Mutating a minibinder against LSm5

The target is U6 snRNA-associated Sm-like protein LSm5 from Piroplasmida.

Target sequence: MSTIEASAVYLPLALIDKCLGSKIWIIMKNDKEITGTLRGFDDYMNMVLEDVVDYSFSADGVKTTELNDALVNGNNVAMLVPGGKPANLK

Starting binder sequence: SNNSPFKFGVLPAVFLKTNEQNKEKIRNNPNYIEEQKEELKEIRKLPIRTFKGDGFSKEEIKEFKKVFAKAAKEGIKLLKLLKKEVEKELAEEQ

All structures and binding outcomes described here are computed predictions, not measurements.

1. Would the binder mutation G53R make the starting design worse or better at binding? Far better, by prediction. In the binder's second helix, glycine makes no steady target contact, whereas arginine rests against target F57. Binder D54 also gains a salt bridge to target K85, so the benefit may extend beyond the new side chain. This variant becomes the template, the best design so far, on which the next round builds.

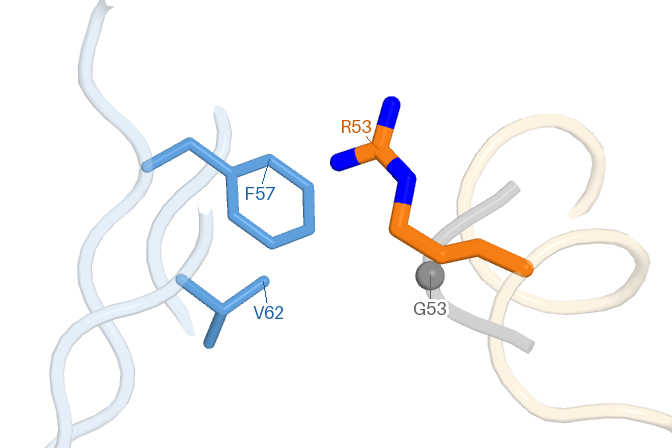
G53R beside target F57 and V62, with the old side chain gray, the new one orange and target residues blue. Only one of the repeated predictions is pictured each time, with dashes for its possible hydrogen bonds; the text counts only contacts that most of the models share.

2. How does D54W compare with the template? It probably matches it. Tryptophan gives up the salt bridge to target K85, but replaces a like-charge encounter with target E33 with a hydrogen bond and reaches target Y55, F57 and K90. Gains and losses may cancel, and the template keeps D54.

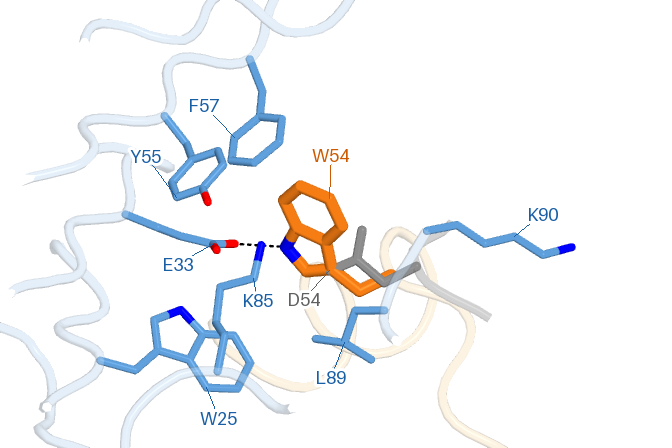
D54W among target E33, Y55, F57, K85, L89 and K90.

3. Is binding better after K17L+F56Y, or not? It is predicted to be far worse. In the template, binder K17 only grazes target P12, while binder F56 nestles against target W25, P86 and L89. The variant cannot be placed reliably on the target, so contacts cannot say which mutation is responsible. Neither is kept.

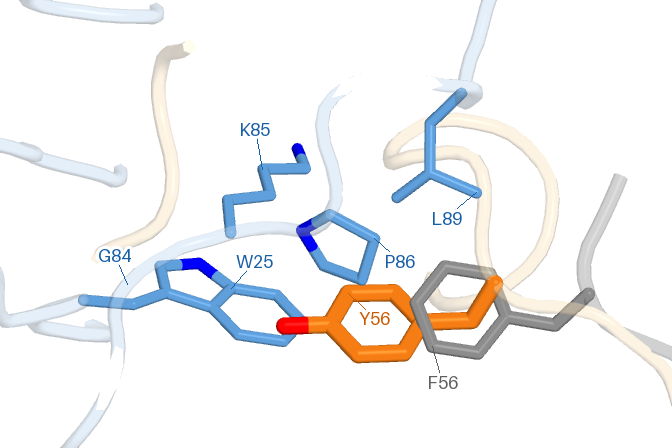
F56Y, overlaid on the template's pose, near target W25, P86 and L89.

4. What happens to binding with F15M? Very little, according to the prediction. This binder loop position trades contact with target P12 for contact with target Y10. Methionine is also sizable and hydrophobic, which may let it stand in for the ring. F15 stays.

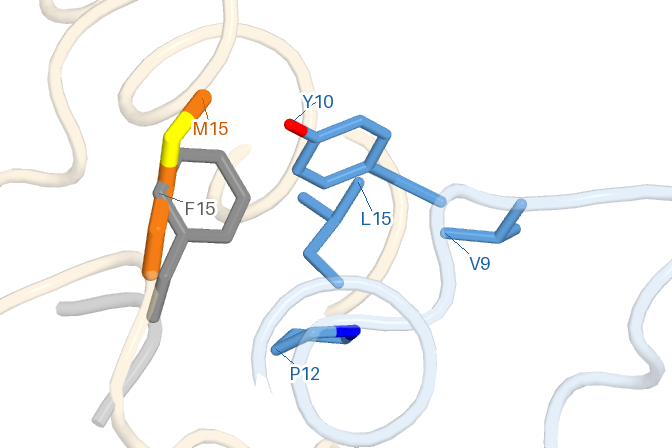
F15M near target V9, Y10, P12 and L15.

5. Does L46I+F56G enhance binding? No, predicted binding is essentially unaltered. Isoleucine meets target I27 just as leucine does. Glycine loses the ring's packing against target W25 and P86, but binder F51 picks up target L89 and binder E60 forms a hydrogen bond to target N88, perhaps compensating. The template is unchanged.

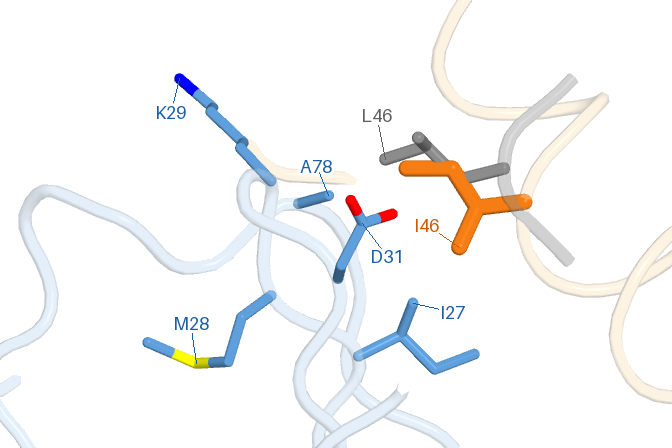
L46I beside target I27, K29 and D31.

6. Suppose L46D+P47Y is introduced: is binding predicted to drop? Yes, it is. Aspartate loses leucine's hydrophobic contact with target I27. Tyrosine adds target A78 and a hydrogen bond to the backbone of target M28, but the binder shifts and its E39 loses a salt bridge to target K29. Either the new charge or the new bulk could be the cause, and both are dropped.

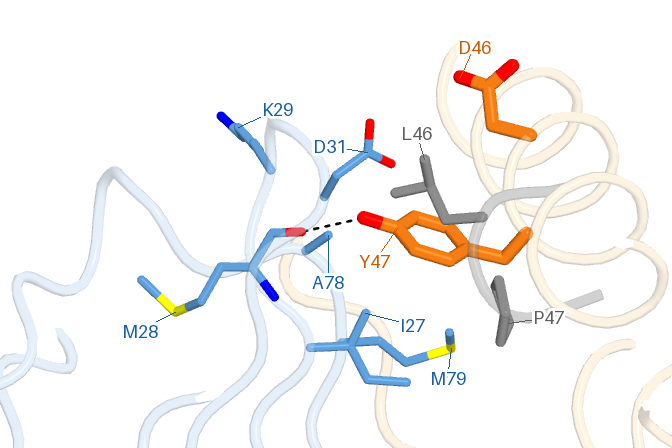
L46D+P47Y with target I27, M28, K29, A78 and M79.

7. Would F15T make the binder worse or better? Worse, in the prediction. Phenylalanine lies against target P12, which threonine hardly reaches. Since methionine is tolerated here, the position seems to need a longer hydrophobic side chain, though not necessarily a ring. F15 is retained.

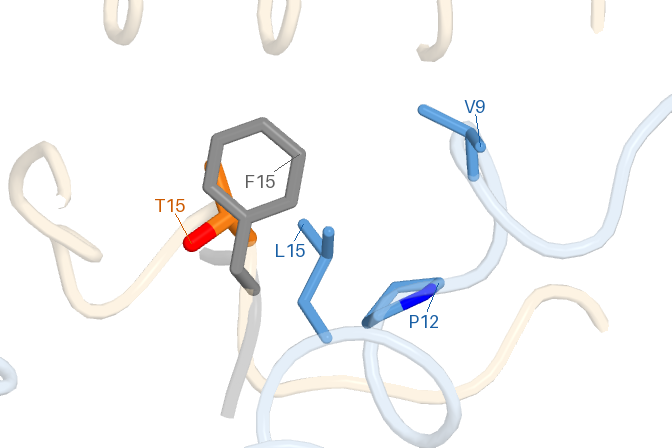
F15T near target V9, P12 and L15.

8. How does F8I fare against the template? It probably underperforms it. Both side chains contact target P82 from the binder's loop, while elsewhere binder I43 loses target M79. A flat ring may cover proline better than a branched chain does, although the contacts alone do not establish this. F8 stays.

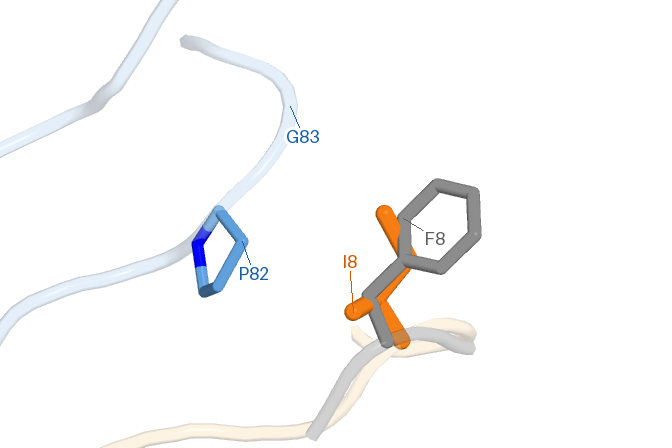
F8I beside target P82 and G83.

9. Is binding better after G9L? No, it is computed to be far worse. Leucine presses on target P82, which glycine only brushes, but binder P5, F6 and F8 lose their respective contacts with target P86, W25 and P82. A side chain here appears to displace the surrounding loop, and the mutation is discarded.

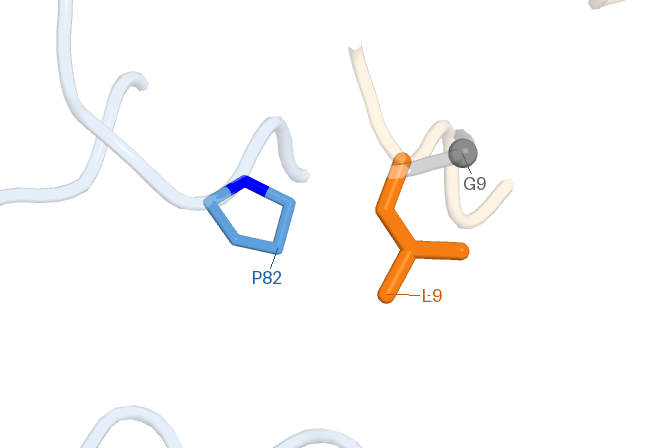
G9L next to target P82.

10. What happens to binding with G9F? It is predicted to get much weaker. No dependable bound arrangement emerges, so there are no new contacts to inspect. Together with the leucine result, this suggests that the spot beside target V81 and P82 needs glycine's small size or backbone freedom. The template keeps G9.

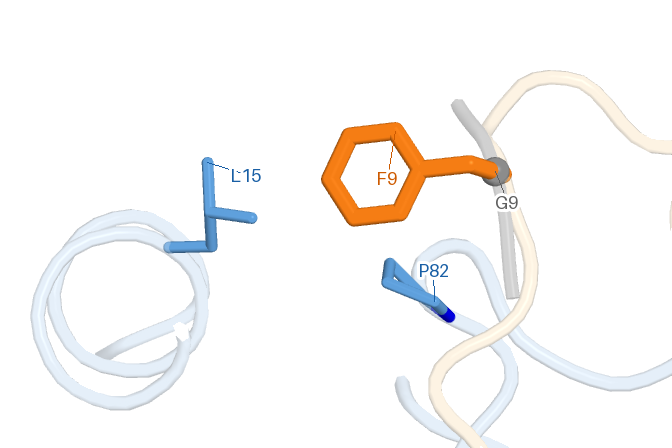
G9F near target L15 and P82.

11. Does L11I+D54S enhance binding? Yes, it is predicted to. Isoleucine preserves the backbone hydrogen bond with target L80 and the packing against target L15, and now meets target P82. Serine removes a negative charge near target E33, at the cost of the salt bridge to target K85. Better loop packing or reduced repulsion could explain the gain, but neither mutation is tested alone. Both enter the template.

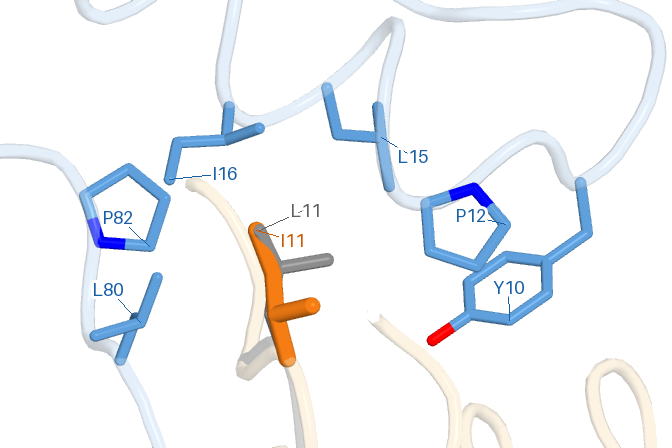
L11I among target L15, I16, L80 and P82.

12. If L16E+Q21W is introduced, is binding predicted to drop? Yes, sharply. Binder L16 covers a hydrophobic patch of target P12, L13, I16, M45 and L80, of which glutamate retains only L13 and M45. Binder position 21 skims target Y44 before and after. Placing a charge on that patch is the likelier problem, though the pair leaves this uncertain. Neither is kept.

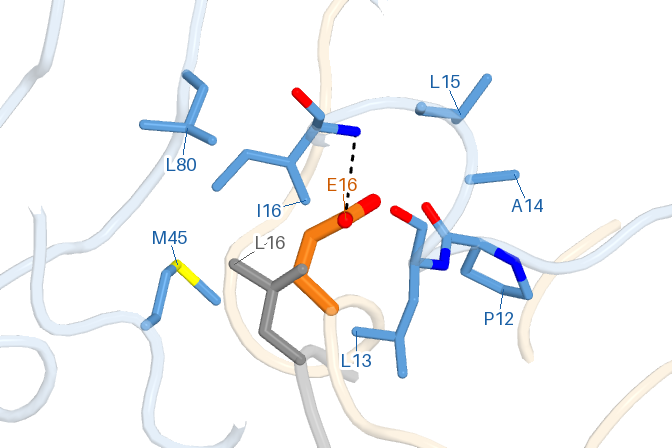
L16E with target P12, L13, I16, M45 and L80.

13. Would F64V make binding worse or better? Far worse, as modelled. From the binder's third helix, phenylalanine reaches target M79, whereas valine makes no lasting target contact. Binder F15 and L16 also lose contacts, suggesting that the large ring helps seat the wider interface. F64 remains.

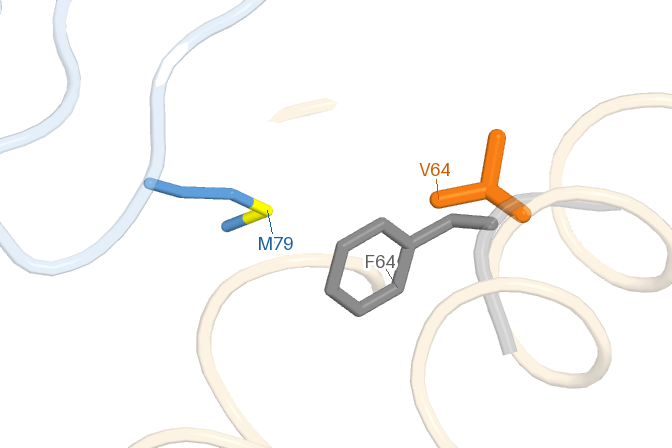
F64V beside target M79.

14. How does L16S+L78K compare with the template? It probably falls far short. Of the five target residues that binder L16 covers, serine keeps only M45, and binder T18 loses target L13. Binder position 78 is marginal to the interface with either side chain. This again points to a need for hydrophobic bulk at binder position 16, without isolating it. The template stands.

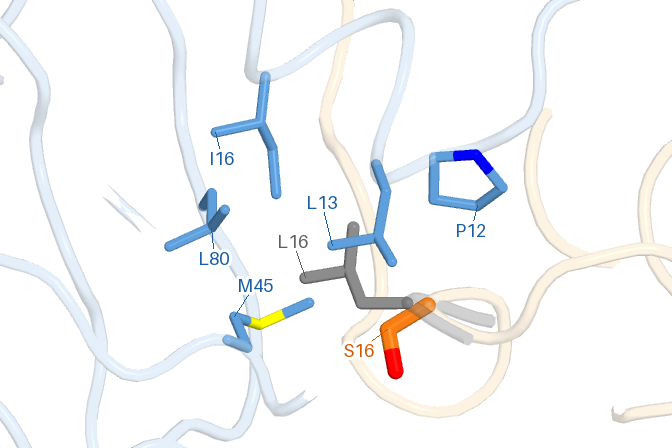
L16S with target P12, L13, I16, M45 and L80.

15. Is binding better after F64I+G75L, or not? It is expected to be far worse. Isoleucine, like valine, fails to hold target M79, and leucine finds no steady partner where glycine grazes target Y10. The binder shifts, and its P5, F8 and F15 lose contacts. Removing the ring may be enough to explain this, leaving the role of G75L unclear. Both are set aside.

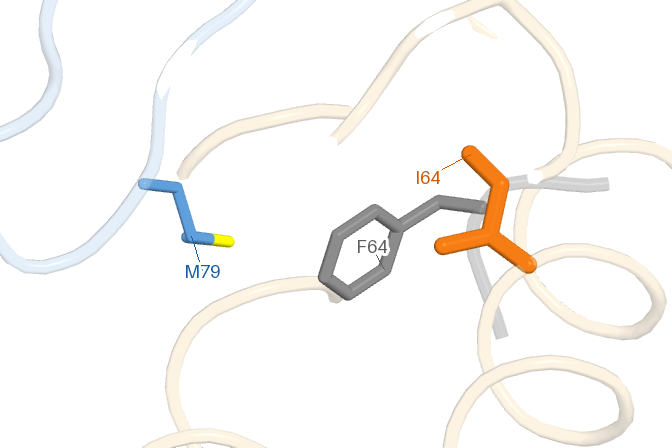
F64I beside target M79.

16. What happens to binding with P47A? It is predicted to improve. Alanine keeps the contact with target M79 and gives up target I27, while neighboring binder L46 gains target I27 and D31. Proline tends to strain a helix, so alanine may let the binder's second helix settle more comfortably against the target. P47A joins the template.

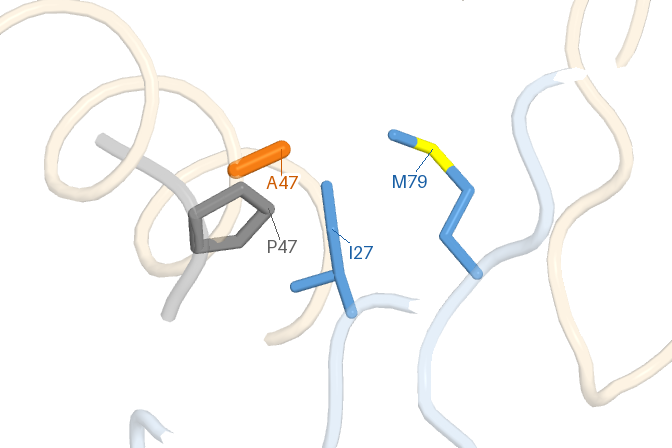
P47A near target I27 and M79.

17. Does P5A enhance binding? No, computed binding is about the same. Proline and alanine both touch target P86, with no changes elsewhere, so this loop contact does not seem to depend on proline's rigidity. The template keeps P5.

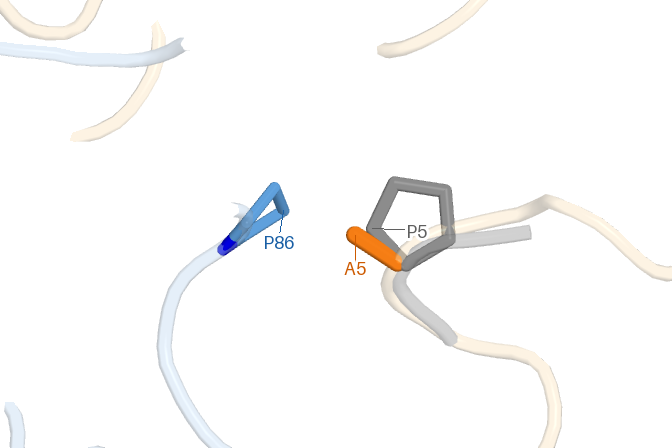
P5A next to target P86.

18. Assuming L82W is introduced, is binding predicted to drop? No, it is predicted to stay level. Both side chains lean on target I4 from the binder's third helix. The larger ring finds no additional partner, which may be why it brings no gain, and binder F15 loses target Y10. L82 stays.

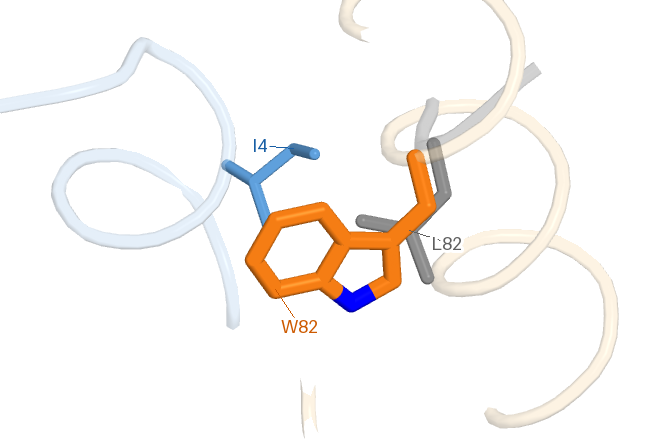
L82W beside target I4.

19. Would F68Y make the binder worse or better? Neither, by prediction. Either ring sits against target M79, and tyrosine's hydroxyl adds no new interaction, so the shared ring probably does the work. F68 is retained.

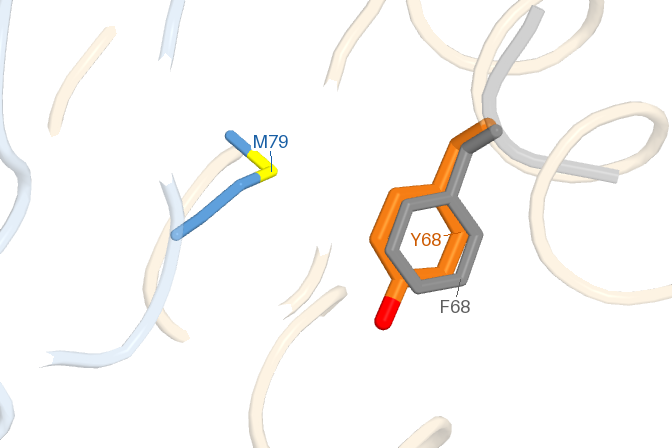
F68Y beside target M79.

The best design overall is the template from round 16, which carries L11I+P47A+G53R+D54S and is predicted to bind far better than the start.

Final binder sequence: SNNSPFKFGVIPAVFLKTNEQNKEKIRNNPNYIEEQKEELKEIRKLAIRTFKRSGFSKEEIKEFKKVFAKAAKEGIKLLKLLKKEVEKELAEEQ

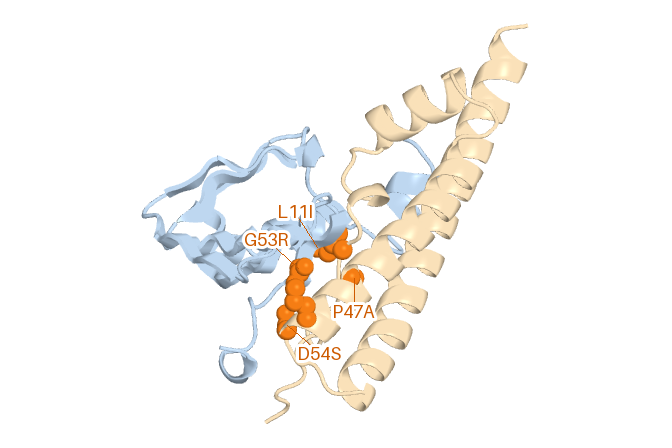
The final complex, with the target pale blue, the binder pale orange and the side chains of L11I+P47A+G53R+D54S as orange spheres.

The predictions favor a binder that lays a loop along the target's strand, with backbone hydrogen bonds from binder I11 and A13 to target L80 and A78. Within that binder loop, they favor a ring at position 8 against target P82, glycine at 9, a sizable hydrophobic residue at 15 and, judging from paired mutations, leucine at 16 against target M45 and L80.

On the binder's helices, they favor surrounding target M79 with nonpolar side chains: I43, a small A47, and the rings of F51, F68 and especially F64. They also favor arginine at binder position 53, which in the final design lies on target F57 and forms salt bridges with target D31 and E33.

The changes to avoid in the binder are bulk at position 9, a short polar residue at 15, smaller branched residues at 8 or 64, and probably polar or charged residues at 16. Extra aromatic bulk at 54 or 82 brings no predicted advantage.